User: The target is DNA-directed RNA polymerase subunit Rpo11 from Thermoproteaceae.

Target sequence: MPRIKVKSIKLSGDYMEVTVEGEDYTVMSPLLTYILQDPEVEFATFDMDHPLLRNITLKLRTKGKDPLKVLEDAVNRILNDIGELEGKLMPQLGVGNVEAEKGQ

Starting nanobody, numbered sequentially along the chain: QLQLVESGGGLVQPGGSLRLSCEASGSISGIGARAWYRQAPGKQRELVAWIHSSGGIHYADSVKGRFTISRDNAKNTVYLQMNSLRPEDTAIYYCAAILIFNWNAYRHWGKGTPVTVSS

Backbone model:
């Protein structure tokens, strides 16, 4: 399991930077698309400080909404979608699901 | 330059159906998601439906079971099938594309298509 260690949070009005250490990119990448679901988001980006240090900085600007609330909501949507997938997929795995695997 | 063109809006009675279309043209590489949003007069714009390029779908609670997002990749078009329409669905509907480029994500908006649900 990836481990996330928050190194810093910089919050200034409608802008926020969150720097994390020890996380690979695969956990952070989907987060960008969920953040952009909120129409109050102007932009979101990952900035990688240095490849060897494995620090990733998420930069987020809104039109006035609390950026921390935006991030919290995005994480909750990810968790909800994972729960929804688990609920739909688990029952079908035991039912001869060759067609389900082809067309998903 | 990416362009998004919505169509299919109009006036419909409560309980009726509409199908919105959004065709993407121009610089379409890098689109990671397509979505529909709506904005009623005096309200903030809200997400209606979202489809990720990998196929993941999300709906707002207020439209679950009534609206369906789908896509036709050959036509670079996403659709919003809106069934069992209610007066509170009245809004300008905007399609959007989420672009991911060099680890930046930003949203490109269409011009919107009005939908009115009334007797």
């Amino acid at each position: 399991m990836p481990r996330i260690k928050v190194k810093s949070i910089k919050l200034s009005g409608d802008y926020m930077e969150v720097t994390v250490e020890g996380e690979d990119y695969t956990v952070m990448s989907p987060l960008l698309t969920y953040i952009l679901q909120d129409p109050e988001v102007e932009f979101a980006t990952f900035d990688m400080d240095h490849p060897l240090l494995r620090n990733i900085t998420l930069k987020l600007r809104t039109k006035g909404k609390d950026p921390l609330k935006v991030l919290e909501d995005a994480v909750n949507r990810i968790l909800n979608d994972i729960g929804e997938l688990e609920g739909k997929l688990m029952p079908q795995l035991g039912v001869g699901n060759v067609e389900a695997e082809k067309g998903q | 330059q990416l362009q998004l063109v919505e169509s299919g809006g109009g006036l419909v009675q409560p309980g009726g159906s509409l199908r919105l279309s959004c065709e993407a043209s121009g610089s379409i590489s890098g689109i990671g998601a397509r979505a529909w949003y709506r904005q009623a007069p005096g309200k903030q714009r809200e997400l209606v439906a979202w489809i990720h390029s990998s196929g993941g779908i999300h709906y707002a609670d207020s439209v679950k079971g009534r609206f369906t997002i789908s896509r036709d990749n050959a036509k670079n078009t996403v659709y919003l099938q809106m069934n069992s329409l209610r007066p509170e669905d009245t809004a300008i509907y905007y399609c959007a594309a989420i672009l991911i480029f060099n680890w930046n994500a930003y949203r490109h908006w269409g011009k919107g298509t009005p939908v009115t649900v009334s007797s």

Expert: All structures and binding outcomes here are computational estimates, and none has been measured.

User: What does Y106T do in the nanobody's CDR3?

Expert: Predicted affinity is essentially unchanged, so the starting design remains the baseline. Y106 only grazes target L36, and threonine grazes L36 and F43, suggesting that the ring contributes little.

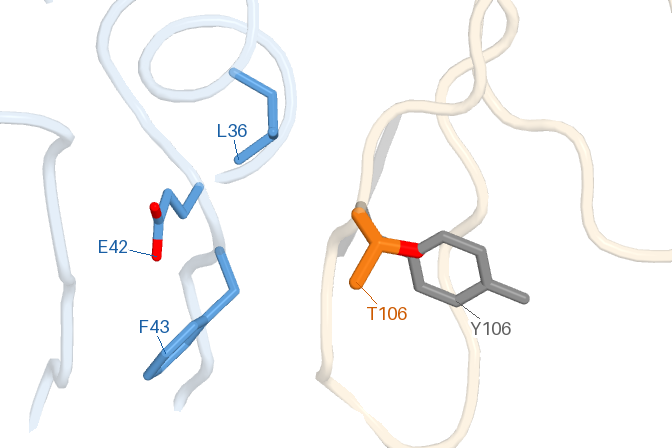
Y106T beside target L36, E42 and F43, with the old side chain gray, the new one orange and target residues blue. Dashes in these pictures mark polar contacts in a single prediction; the text follows the consensus of the predictions, so the two can differ.

User: What about A105G+R107K in the same loop?

Expert: Predicted affinity decreases sharply, and the mutant cannot be placed reliably. In the baseline, A105 rests against target L32 and L36, while R107 hydrogen-bonds to the backbone of target L36, P39 and V41. Glycine removes a methyl group and lysine offers fewer hydrogen-bond donors, so either could be responsible.

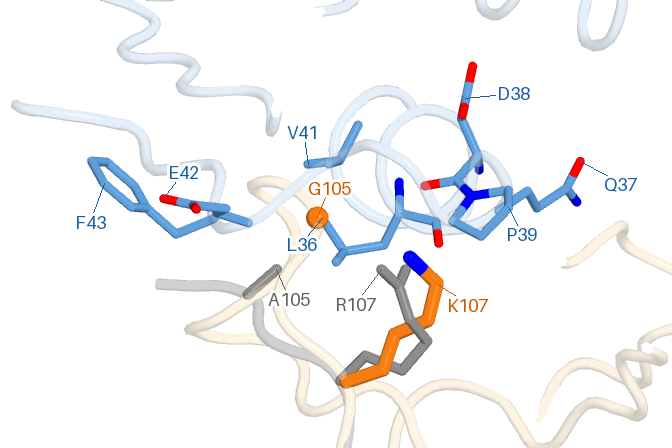
A105G+R107K overlaid on the baseline pose, near target L36, P39 and V41.

User: And Y106M+R107W?

Expert: The modelled interface deteriorates severely, leaving no dependable pose. Since position 106 tolerates threonine, the likelier cause is tryptophan's inability to reproduce arginine's spread of hydrogen bonds.

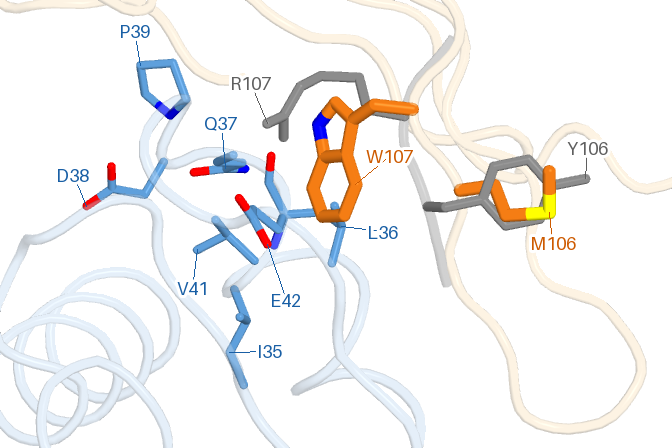
Y106M+R107W overlaid on the baseline pose, near target L36, P39 and E42.

User: How does W50Y+R107M fare?

Expert: Predicted affinity decreases greatly, and the pose is uncertain. Tyrosine shrinks the CDR2 ring that covers target T33, L36 and Q37, while methionine lacks arginine's side-chain donors. Every mutant lacking R107 suffers, which suggests it matters, though each carries another edit.

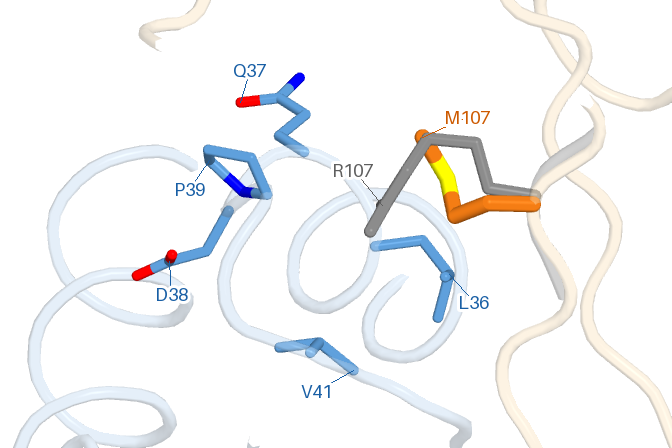
R107M overlaid on the baseline pose, near target L36, D38, P39 and V41.

User: What happens with N104Y?

Expert: The modelled interface improves, and this mutant becomes the baseline. In CDR3, N104 hydrogen-bonds to target T45, whereas tyrosine lies against both F43 and T45. A broad ring probably suits this strand surface better than a small amide. Binder R107 also gains a hydrogen bond to the backbone of target D38.

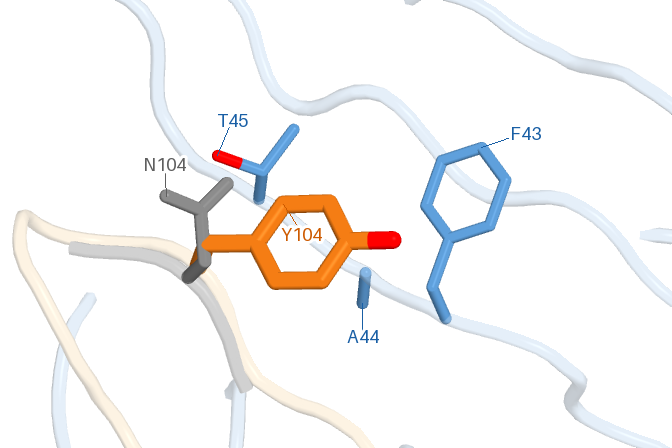
N104Y beside target F43, A44 and T45.

User: What about W103F+Y106T?

Expert: Predicted affinity decreases, with no reliable placement. In the baseline, W103 contacts target Y25, S29 and F46, and its backbone bonds to T45 and F46. Y106T alone is neutral in the starting design, so suspicion falls on phenylalanine, which may seat the loop differently.

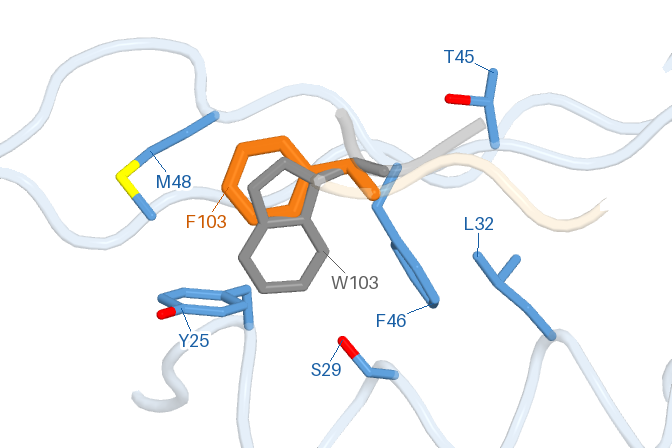
W103F among target Y25, S29, T45 and F46.

User: And H52F+F101I?

Expert: Predicted affinity increases substantially, and both edits join the baseline. In CDR2, H52 only brushes target T33, but phenylalanine settles against T33 and Y34, plausibly giving this helix a better nonpolar partner. Binder position 101 makes no persistent contact either way, and this mutant cannot separate the two effects.

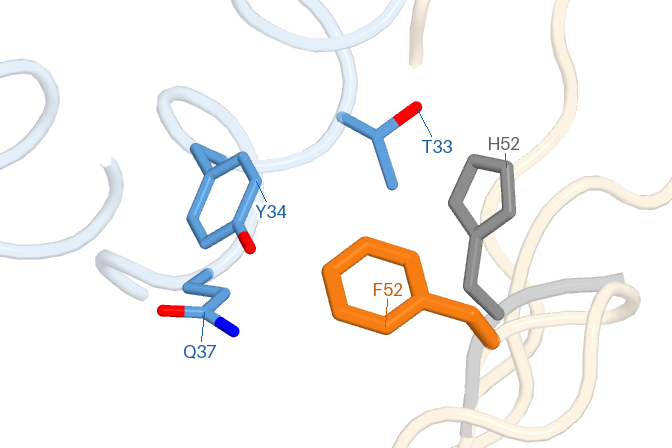
H52F beside target T33, Y34 and Q37.

User: What does W103I+Y106I do?

Expert: The modelled interface deteriorates badly, and no clear pose emerges. Baseline W103 touches target S29 and bonds through its backbone to T45 and F46, while Y106 is peripheral. Isoleucine branches close to the backbone and might disturb that pairing, though neither edit is isolated.

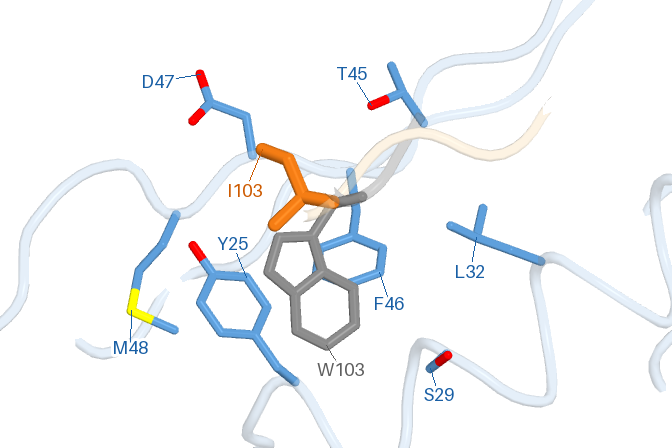
W103I near target S29, T45 and F46.

User: How about Y104R+Y106H?

Expert: There is a large decrease in predicted affinity, without a trustworthy pose. The ring lying on target F43 and T45 gives way to a flexible, charged chain, a plausible cause, though histidine may contribute.

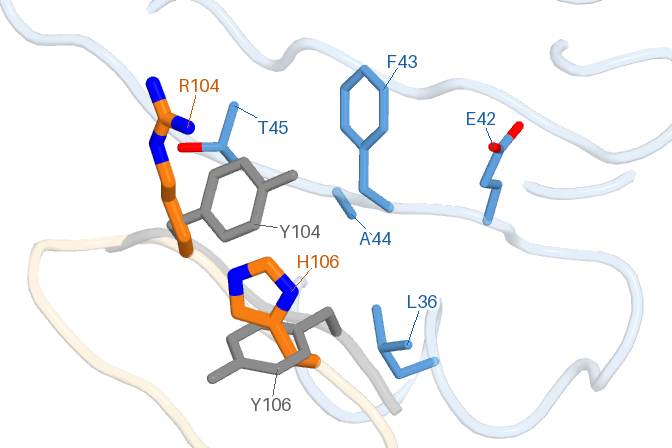
Y104R+Y106H near target L36, E42, F43 and T45.

User: And Y104R alone?

Expert: Predicted affinity again decreases steeply. Arginine keeps contact with target T45 but loses F43, supporting the idea that this surface prefers an aromatic partner.

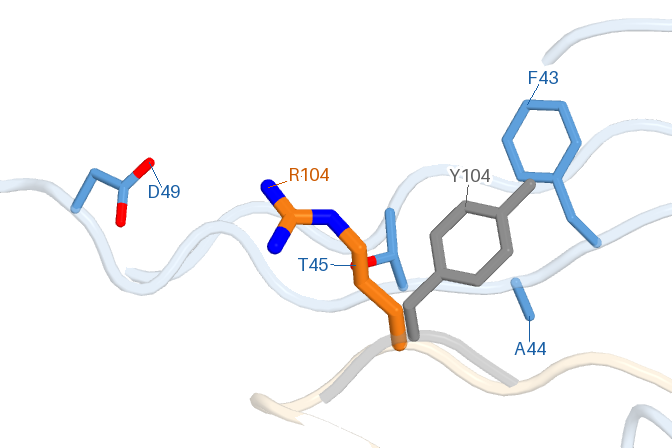
Y104R beside target F43, T45 and D49.

User: What about Y104R+Y106T?

Expert: The modelled interface deteriorates, though less than with Y104R alone. Here arginine reaches both target F43 and T45, and threonine skims L36, E42 and F43 as tyrosine does. The partners match the baseline's, so contacts alone do not explain the loss.

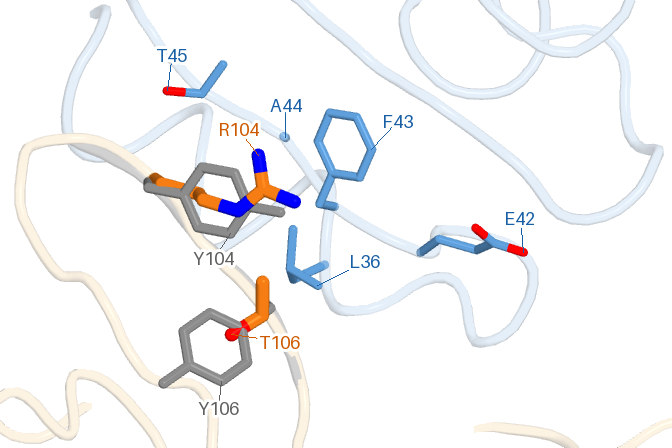
Y104R+Y106T near target L36, E42, F43 and T45.

User: What happens with the reversal F52H?

Expert: Predicted affinity decreases, so F52 stays. Histidine retains target T33 but gives up Y34. This isolates a benefit from phenylalanine, probably its wider nonpolar contact, without settling whether F101I also helps.

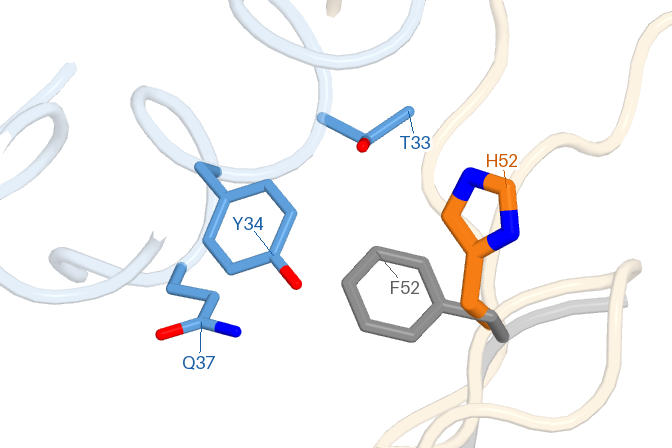
F52H beside target T33, Y34 and Q37.

User: How does G32E+W103N fare?

Expert: The modelled interface improves, making this the new baseline. N103 keeps the backbone hydrogen bonds to target T45 and F46 and leans on F46 instead of S29, so a large ring is apparently unnecessary. In CDR1, E32 brushes target T33, where glycine has no lasting contact. Neither edit can be credited separately.

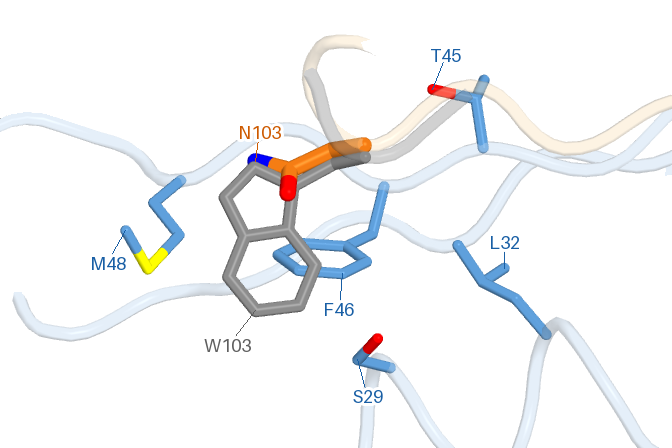
W103N near target S29, T45 and F46.

User: And I100Y+Y106L in CDR3?

Expert: Predicted affinity decreases markedly. Y100 keeps isoleucine's contact with target L32 and adds hydrogen bonds to T33 and the S29 backbone, while L106 sits more firmly on target F43. However, binder N103 loses its backbone bond to target F46. The new contacts may come at the cost of pulling the loop off the strand.

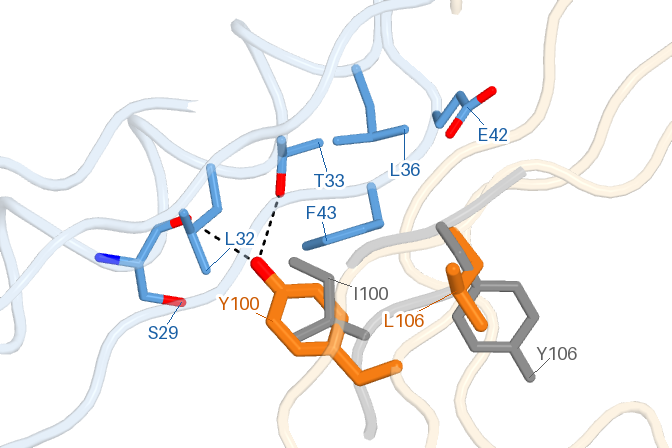
I100Y+Y106L among target S29, L32, T33 and F43.

User: What does F52V+N103I do?

Expert: The modelled interface deteriorates greatly, and placement becomes unreliable. Valine removes the ring that meets target T33 and Y34, and isoleucine may strain the backbone pairing with target F46. Either or both could account for it.

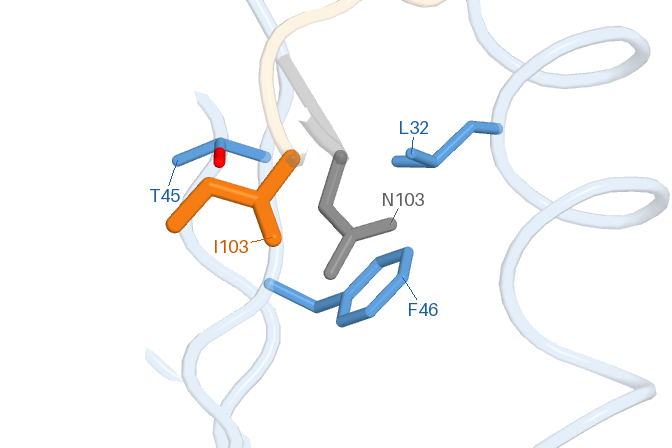
N103I beside target L32, T45 and F46.

User: What about A33L+A105V?

Expert: Predicted affinity decreases heavily, with no settled pose. Binder A105 fits against target L32 and L36 while pairing with the A44 backbone, so valine may crowd it. Binder A33, in CDR1, only grazes target T33, but leucine adds bulk there too.

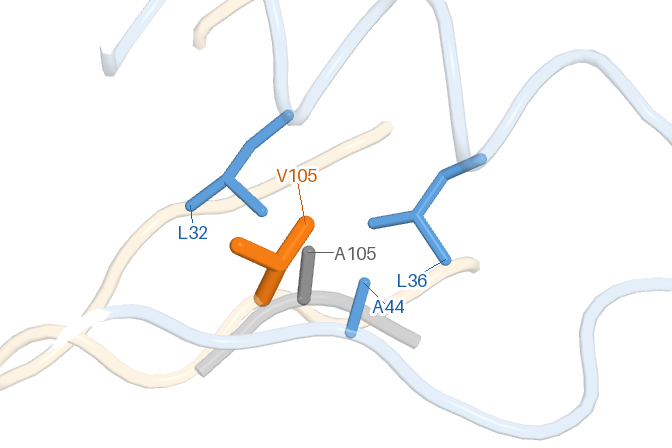
A105V beside target L32, L36 and A44.

User: And Y106T on the current baseline?

Expert: The modelled interface holds about level, and Y106 is kept. Both side chains merely skim target L36, E42 and F43, consistent with a peripheral position.

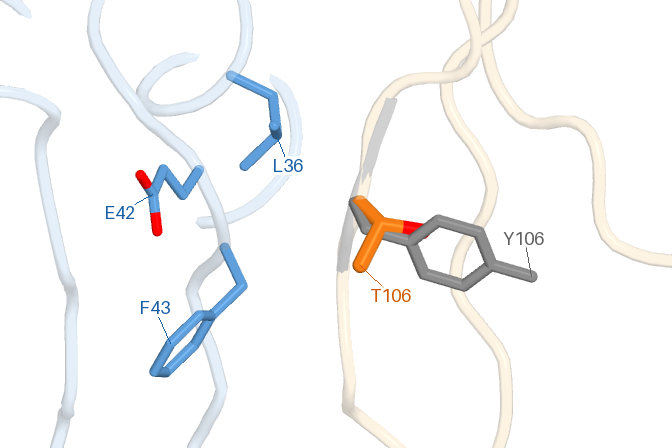
Y106T beside target L36, E42 and F43.

User: Which design ranks best overall?

Expert: The one carrying G32E+H52F+F101I+W103N+N104Y, whose predicted affinity is far above the starting design's and whose interface is modelled with confidence.

Its sequence: QLQLVESGGGLVQPGGSLRLSCEASGSISGIEARAWYRQAPGKQRELVAWIFSSGGIHYADSVKGRFTISRDNAKNTVYLQMNSLRPEDTAIYYCAAILIINNYAYRHWGKGTPVTVSS

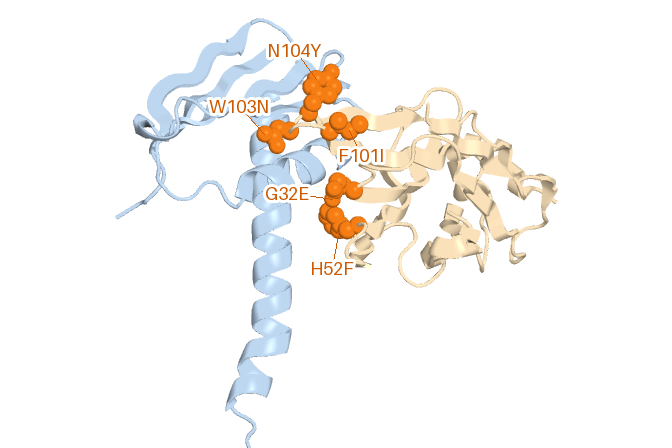
The whole final complex, with the target pale blue, the binder pale orange and side chains that differ from the start as orange spheres.

User: What does this target want from a binder?

Expert: The predictions favor nonpolar cover for the target helix from L32 to Q37, supplied by binder L47, W50, F52, I98, I100 and A105. Along the target strand, they favor backbone pairing from binder positions 103 and 105 to F46 and A44. The best-isolated preferences are phenylalanine at 52, against target T33 and Y34, and tyrosine at 104, against target F43 and T45.

They also favor hydrogen-bond donors for the target backbone at the helix end and following loop, provided by binder R107 and framework Y37. Binder W109 adds contact with target P39, and binder H58 bonds to target D81.

Position 106 tolerates threonine, and 103 accepts asparagine, at least alongside E32. The predictions argue against arginine at 104 and, on the evidence of paired edits only, against replacing R107, resizing A105, enlarging I100, or putting isoleucine or phenylalanine at 103. Extra contacts appear to be a poor trade when backbone pairing with the strand is lost.